# Side-chain replacements in a minibinder against a Triticeae BTB domain-containing protein

Target, a BTB domain-containing protein from Triticeae: MAQLFGPMREGTTAAAIQIQDMEPDIFKALLGFVYTDLMPEMEAEREAEVEEGGADEVTWLRHLLAAADRFDLQRLKSMCEERLLEHIDLSSVSAILAVAAQLQCCGLREACLEFLKVQSAADLGEVMATSDWEHIGATDHSVLNQLIAKLASKV

Starting minibinder, 67 residues: SNESERELTVTVEIIKKGDTITVIKRFYKKDGSEYQTLTETGDKEDDPEVYEIAMNKALKFLIKLKQ

Predicted starting complex, target first:
Amino acid sequence: MAQLFGPMREGTTAAAIQIQDMEPDIFKALLGFVYTDLMPEMEAEREAEVEEGGADEVTWLRHLLAAADRFDLQRLKSMCEERLLEHIDLSSVSAILAVAAQLQCCGLREACLEFLKVQSAADLGEVMATSDWEHIGATDHSVLNQLIAKLASKV
Amino acid sequence: SNESERELTVTVEIIKKGDTITVIKRFYKKDGSEYQTLTETGDKEDDPEVYEIAMNKALKFLIKLKQ
Repeated sequence: MAQLFGPMREGTTAAAIQIQDMEPDIFKALLGFVYTDLMPEMEAEREAEVEEGGADEVTWLRHLLAAADRFDLQRLKSMCEERLLEHIDLSSVSAILAVAAQLQCCGLREACLEFLKVQSAADLGEVMATSDWEHIGATDHSVLNQLIAKLASKV
Repeated sequence: SNESERELTVTVEIIKKGDTITVIKRFYKKDGSEYQTLTETGDKEDDPEVYEIAMNKALKFLIKLKQ
């Protein structure tokens, strides 16, 4: 029985205060995890904001990962990391690497770097041109140094 | 073989003198001989920017080698 999140009683003041920092669907996902110990699923209502291509599951997972880290929910954090590993691709890798560096998710970071290590020169150039990439360089030099070392070892 | 000569290691050296900062990245061949040196210098007050330029320069260099 988790007493960490007041919204289990619906509409309590403590729950409302915590929700101010968090999207409602992320908060519902945290509650679902606390009660069931199962990985939450993204709700259809979140998809309305990105109707063009359906759900941006990576963005949802990144937010859920950050929430799990903030509330020290180690199992949920590990589950989010495993799901993000499955979503690493050219369009997502910069965003996933950024959150992995920020939250010190070493396994997820290493997976992103190994993914980048094997990409073509053209694909690497395209990844580096994204706005998410700019945030990596600004916040954590150790990640870029690690990537440089990995790319150098394979030239 | 030629594959071993394309395996590079990299070091970084940072020199702060007066009002300048210099970031030096050195790439070495497997045998320890120097392959390439990349240098970026700027004002010490722009330290994070000089670092970012140096890192991106090294990445672009490596991407060209993959072609």

The site lay on the C-terminal helices of the target sequence, between Q119 and the last residue, V155. The binder's helix ran along it from Y51, beside target H141, to K66, beside target L124. Two binder strands covered target I148, A149 and A152, and the binder's N-terminal loop met the end of the target chain. All structures and outcomes described here were computed rather than measured.

## Trial 1: N56I

Bearing the N56I replacement, the binder was predicted to bind much less strongly than the starting design. Binder N56, in the helix, had only grazed target M128 and W133. The variant could not be placed reliably on the target, so its contacts offered no explanation. Isoleucine is hydrophobic and branches close to the backbone, which may have suited this edge of the interface poorly. The starting design was retained.

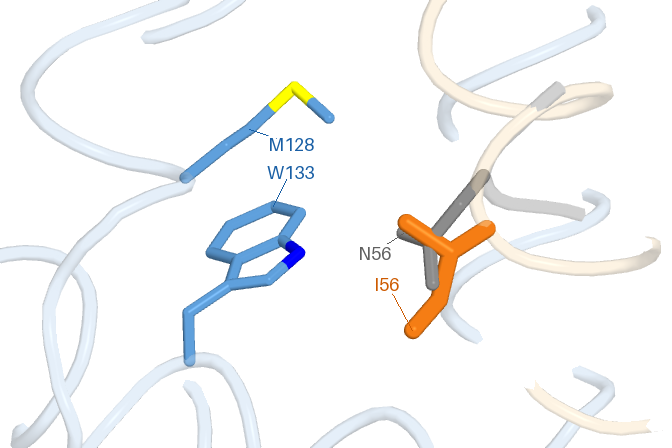
N56I near target M128 and W133, with the variant laid onto the earlier design's pose (old side chain gray, new side chain orange, target residues blue). Dashes in these pictures mark polar contacts in a single prediction; only those that persist from model to model count as bonds in the text.

## Trial 2: K66M

Predicted affinity after K66M stood far above that of the starting design. Near the end of the binder's helix, K66 had rested against target L124 and hydrogen-bonded to the backbone of Q119. Methionine gave up that bond, kept L124 and added contacts with A121 and K154. Binder E7 and L8 also gained backbone hydrogen bonds to target V155 and S153, respectively. A long, uncharged side chain probably suited the nonpolar surface of A121 and L124, and it removed a positive charge near target K154. K66M was carried forward.

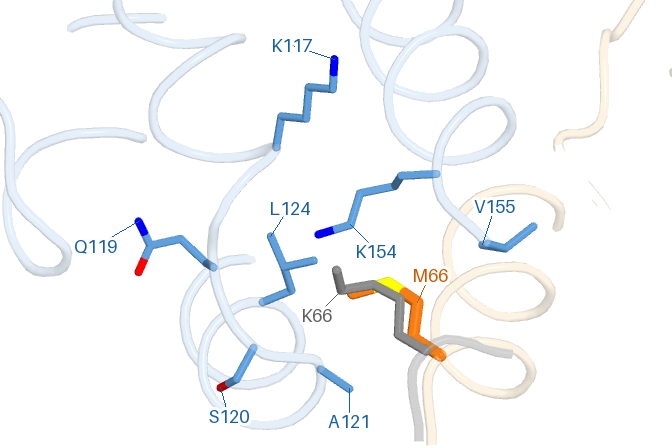
K66M with target Q119, A121, L124 and K154 among the surrounding residues.

## Trial 3: M55Q

M55Q was expected to strengthen binding over the best design so far. Binder M55, in the helix, had lain against target L144, N145 and I148. Glutamine preserved the contacts with L144 and I148 and formed a hydrogen bond to N145. The gain plausibly came from matching a mixed surface, with methylene groups facing the hydrophobic residues and an amide facing the asparagine. M55Q was kept.

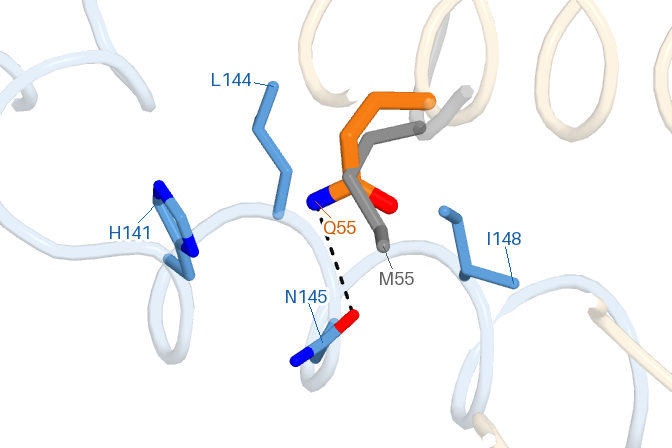
M55Q beside target H141, L144, N145 and I148.

## Trial 4: E7Q+E52L+M66S

In the model, the E7Q+E52L+M66S variant engaged the target far less strongly than the best design so far. Binder Q7 kept the backbone hydrogen bond to target V155. In the helix, L52 met target E134, whereas E52 had only skimmed H135. S66 lost methionine's contacts with target A121 and L124 and merely brushed V155.

Binder N56 and L59 gained contacts around target W133, while I63 lost M128. Given trial 2, shortening residue 66 was the likeliest cause of the decline, although it was not tested alone. None of the three was kept.

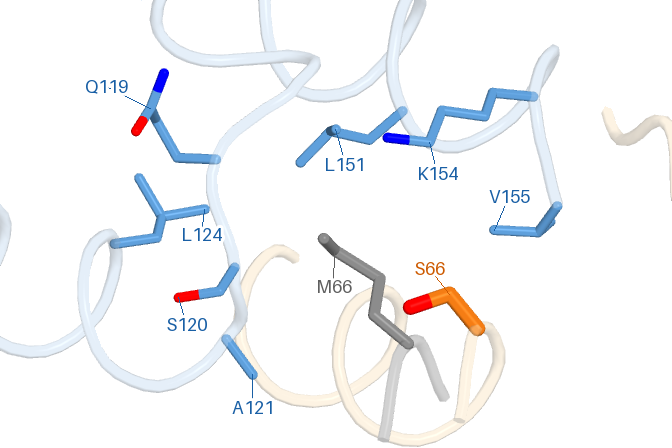
M66S with target A121, L124, K154 and V155 among the nearby residues.

## Trial 5: Y51I+E52Q

The Y51I+E52Q variant was evaluated, and the computed verdict was beneficial. In the binder's helix, Y51 had contacted target H141 and, by this stage, hydrogen-bonded to N145; isoleucine retained only H141. Q52 exchanged glutamate's faint contact with target H135 for a hydrogen bond to the backbone of E134. Binder N56 settled against target M128 and hydrogen-bonded to W133, while I63 lost M128.

Unlike glutamate, glutamine can donate a hydrogen bond to a backbone carbonyl, and it brings no negative charge toward E134. This may have helped, but the two effects were not separated. Both replacements were carried forward.

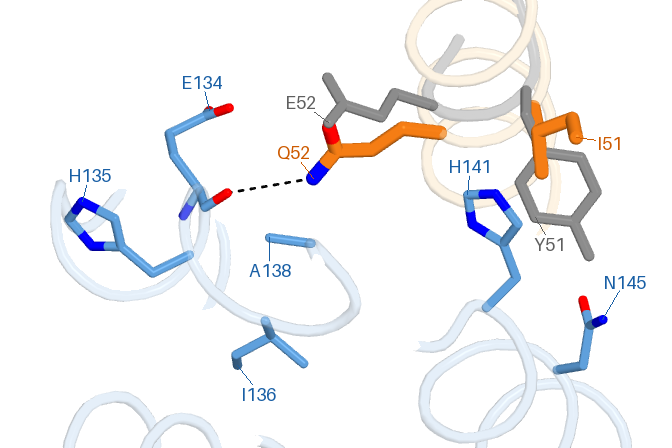
Y51I and E52Q near target E134, H135, H141 and N145.

## Trial 6: K25T+M66E

Predicted binding by the K25T+M66E variant trailed far behind that of the best design so far. K25, on the binder's second strand, had hydrogen-bonded to target N145 and lain against I148; the shorter threonine made no lasting contact. E66 formed a salt bridge with target K154 but left A121 and L124. Binder R6 and L8 lost their hold on target V155, although E7 and Q52 picked up S153 and L144. The salt bridge and other gains apparently could not offset these losses, and either replacement could have been responsible. Both were discarded.

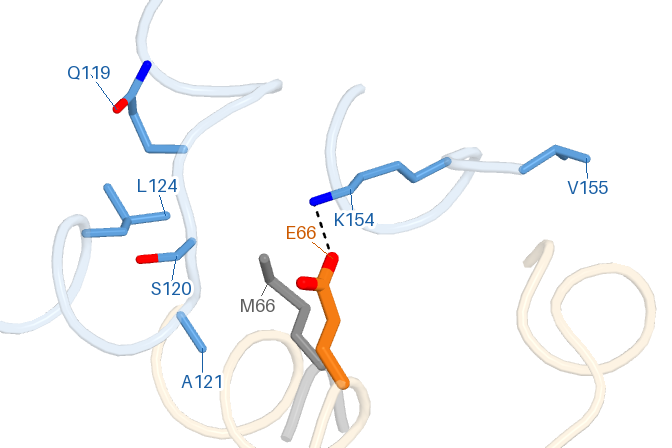
M66E with target A121, L124 and K154 among its neighbors.

## Trial 7: L65Y

With L65Y, the binder was predicted to bind much more weakly than the best design so far. L65, late in the binder's helix, had rested against target V155, whereas tyrosine found no stable partner on the target. Binder R6 also lost V155 and L8 lost its side-chain contact with A152, despite new contacts from E7 to S153 and from M66 to K154. The larger ring may have fitted poorly where the binder's helix and loop converged on the target's terminus. Leucine was retained.

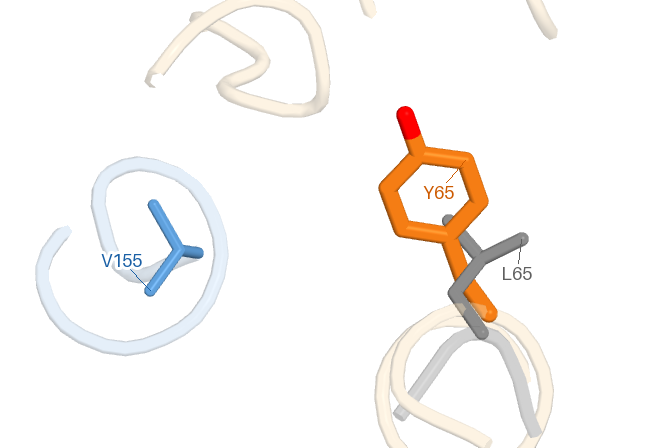
L65Y next to target V155.

## Trial 8: E7N+V10P+P48D

Computed affinity after E7N+V10P+P48D rose above that of the best design so far. Binder E7 had by then been only loosely associated with the target's last residues; N7 contacted S153 and made a backbone hydrogen bond to V155. On the first strand, P10 kept valine's contacts with target I148 and A149 and added A152. In the helix, D48 lay against and hydrogen-bonded to target H141, which proline had scarcely reached.

A compact ring could plausibly sit close to the two alanines, and a carboxylate is a natural partner for histidine. No single replacement could be credited, and all three were kept.

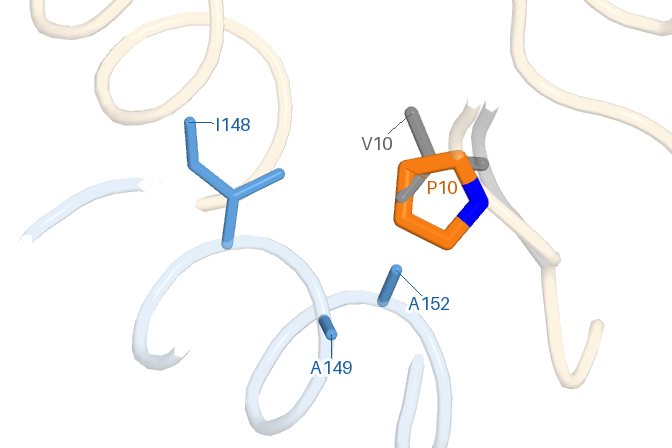
V10P against target I148, A149 and A152.

## Trial 9: L8Y+P10K+K60L

L8Y+P10K+K60L was expected to weaken binding greatly relative to the best design so far. Binder L8 had contacted target A152 and V155 and made a backbone hydrogen bond to A152; tyrosine kept only V155. K10 retained target I148 but lost proline's contacts with A149 and A152. L60, in the helix, touched target M128 just as lysine had.

Binder R6 and K25 also lost hydrogen bonds to V155 and N145, and F27 lost I148. This pattern suggested that larger side chains at 8 and 10 had displaced the strands from the target helix, though neither was tested alone. The variant was set aside.

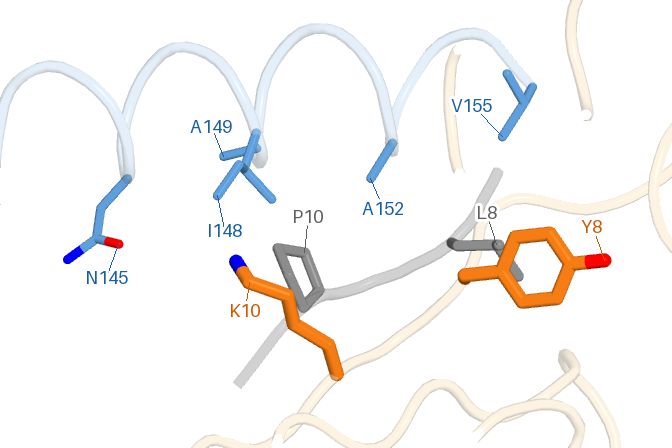
L8Y and P10K near target N145, I148, A149, A152 and V155.

## Trial 10: D48E

The D48E variant was modelled as engaging the target about as strongly as the best design so far. Binder D48 had hydrogen-bonded to target H141, while the longer glutamate only grazed H141 and A138. The bond therefore seemed to contribute little by itself. Aspartate was retained.

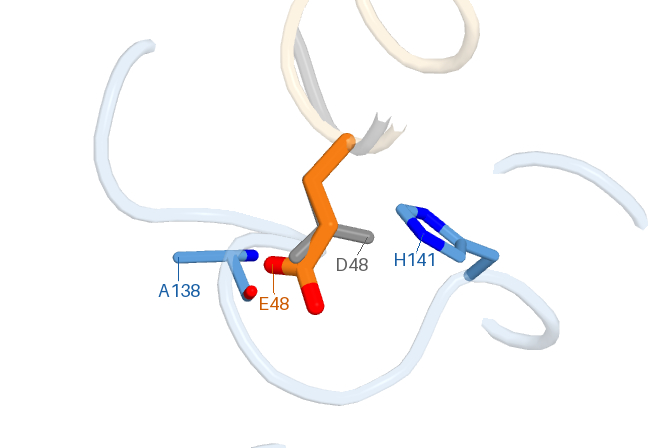
D48E beside target A138 and H141.

## Trial 11: L62I

For L62I, the computed verdict was inconsequential. In the binder's helix, L62 had contacted target I148, L151, A152 and V155, and isoleucine kept all but V155. Either isomer apparently covered this hydrophobic patch adequately. The design kept L62.

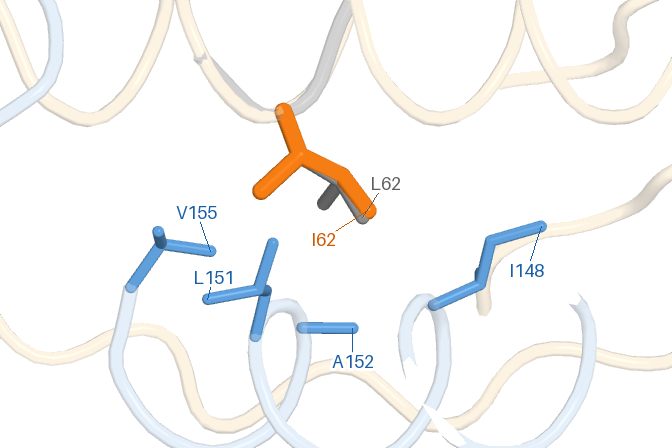
L62I against target I148, L151, A152 and V155.

## Trial 12: N56E

Predicted binding by the N56E variant resembled that of the best design so far. Glutamate preserved asparagine's hydrogen bond to target W133 but not its contact with M128, and binder R6 lost its backbone bond to V155. Both side chains can accept a hydrogen bond from the tryptophan ring, and the added charge appeared to be tolerated. N56E was not adopted.

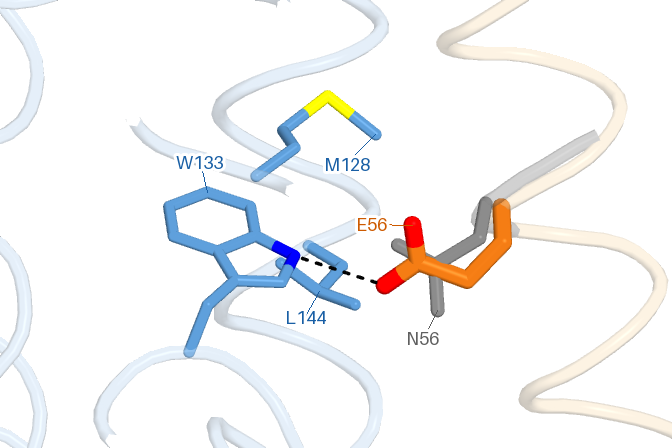
N56E near target M128, W133 and L144.

## Trial 13: Q67E

Carrying Q67E, the binder was predicted to bind with essentially unchanged strength. Q67, the binder's last residue, had leaned on target A121, which glutamate only skimmed. That peripheral contact was probably of little value. Glutamine stayed.

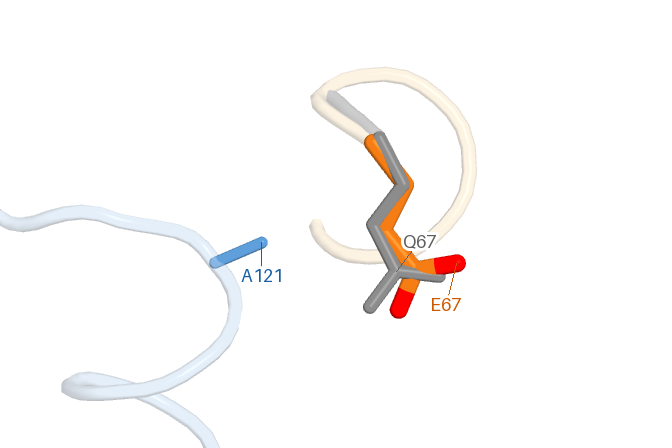
Q67E beside target A121.

## Trial 14: I51M

Modelled affinity after I51M stood roughly level with that of the best design so far. Both isoleucine and methionine rested against target H141, suggesting that this binder position could use either a branched or an unbranched nonpolar side chain. I51 was retained.

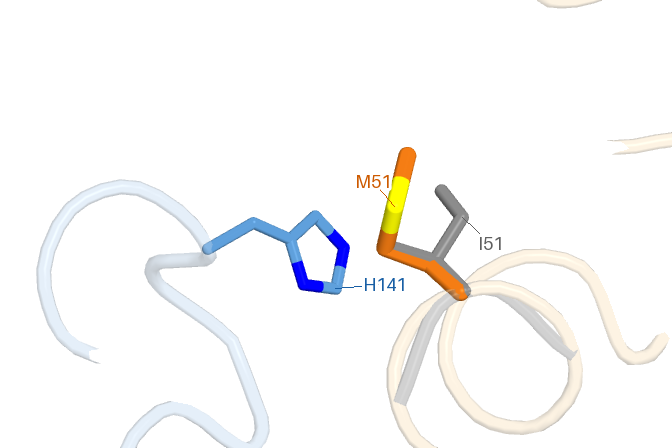
I51M against target H141.

## Trial 15: N7G

N7G was expected to leave binding about the same. Binder N7 had contacted target S153 and made a backbone hydrogen bond to V155, whereas glycine only brushed that segment. Binder R6 lost V155, and L8 lost its side-chain contact with A152. Similar losses at R6 and L8 had accompanied L65Y, so they probably did not account for that variant's decline on their own. Asparagine was kept.

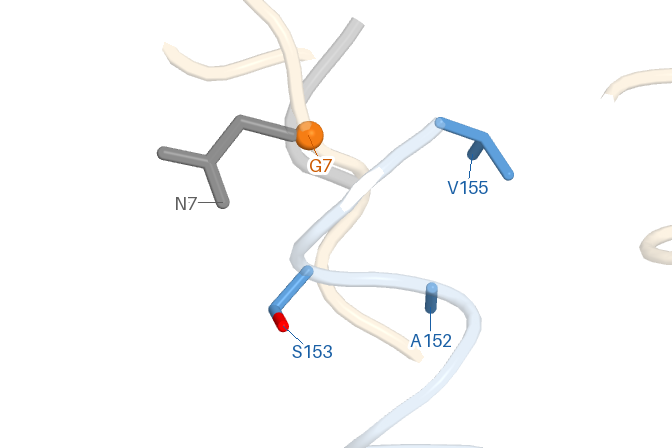
N7G near target A152, S153 and V155.

## Trial 16: N56S

In the prediction, the N56S variant engaged the target about as well as the best design so far. Serine maintained neither of asparagine's interactions with target M128 and W133. Binder Q52 lost a hydrogen bond to the backbone of target I136 but gained A138, I63 regained M128, and Q67 lost A121. The W133 bond thus appeared dispensable, and the trouble with isoleucine in trial 1 more likely reflected its shape or hydrophobicity. N56 remained.

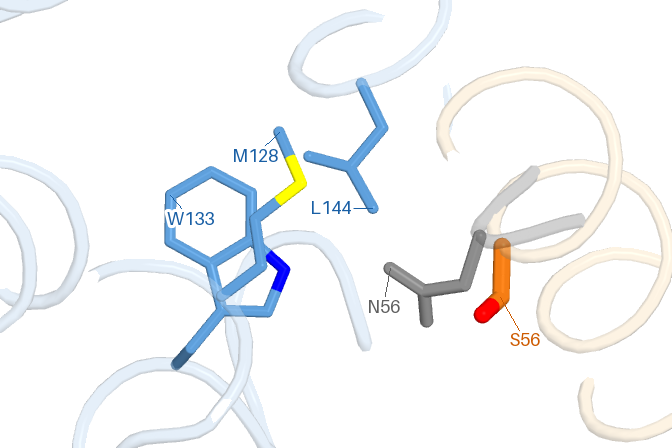
N56S near target M128, W133 and L144.

## Trial 17: K60E

K60E was evaluated, and its computed effect was negligible. Binder K60 had lain against target M128; glutamate scarcely reached it, and binder N56 lost its M128 contact too. Tolerance of a charge reversal suggested that this helix position was peripheral. Lysine was retained.

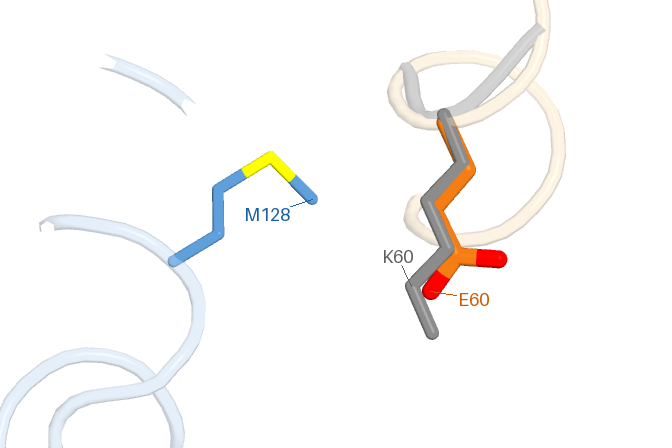
K60E beside target M128.

## Final design

The best design overall was that of trial 8, carrying E7N+V10P+P48D+Y51I+E52Q+M55Q+K66M. It was predicted to bind far more strongly than the starting design, with a confidently modelled interface.

Final sequence: SNESERNLTPTVEIIKKGDTITVIKRFYKKDGSEYQTLTETGDKEDDDEVIQIAQNKALKFLIKLMQ

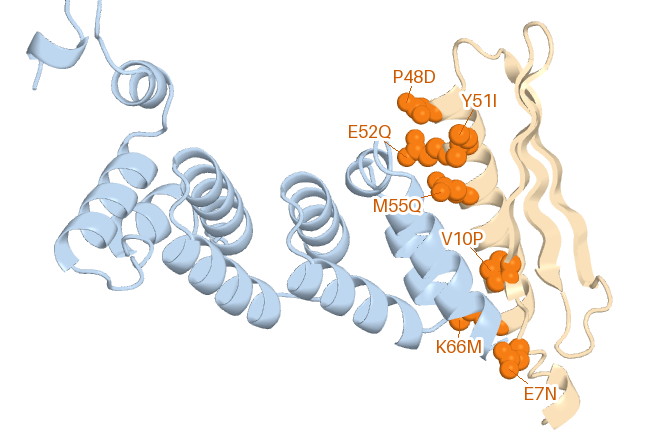
The whole final complex, with the target pale blue, the binder pale orange and the side chains that differ from the start as orange spheres.

## What the predictions favored at this site

The modelled interface centered on target I148, L151 and A152 and extended to A121, L124 and M128. Binder L8, P10, F27, A58, L59, L62 and I63 covered this surface with nonpolar side chains, although F27, A58, L59 and I63 were never varied. The clearest single preferences were methionine over lysine at binder position 66, facing target A121 and L124, and leucine over tyrosine at 65, facing V155. Position 62 accepted leucine or isoleucine.

Along the polar border, the predictions favored glutamine over methionine at binder position 55, where it joined K25 in hydrogen-bonding to target N145. A nonpolar residue at 51 with glutamine at 52 was favored as a pair, and N7, P10 and D48 as a group. Positions 7, 48, 60 and 67 each tolerated a further replacement, and 56 accepted all the polar residues tried.

The predictions argued most directly against isoleucine at 56 and tyrosine at 65. Serine or glutamate at 66, threonine at 25, tyrosine at 8 and lysine at 10 were also suspect, but only as parts of combined replacements. Overall, they favored close nonpolar coverage of the target's helices, bordered by polar side chains able to hydrogen-bond to its rim.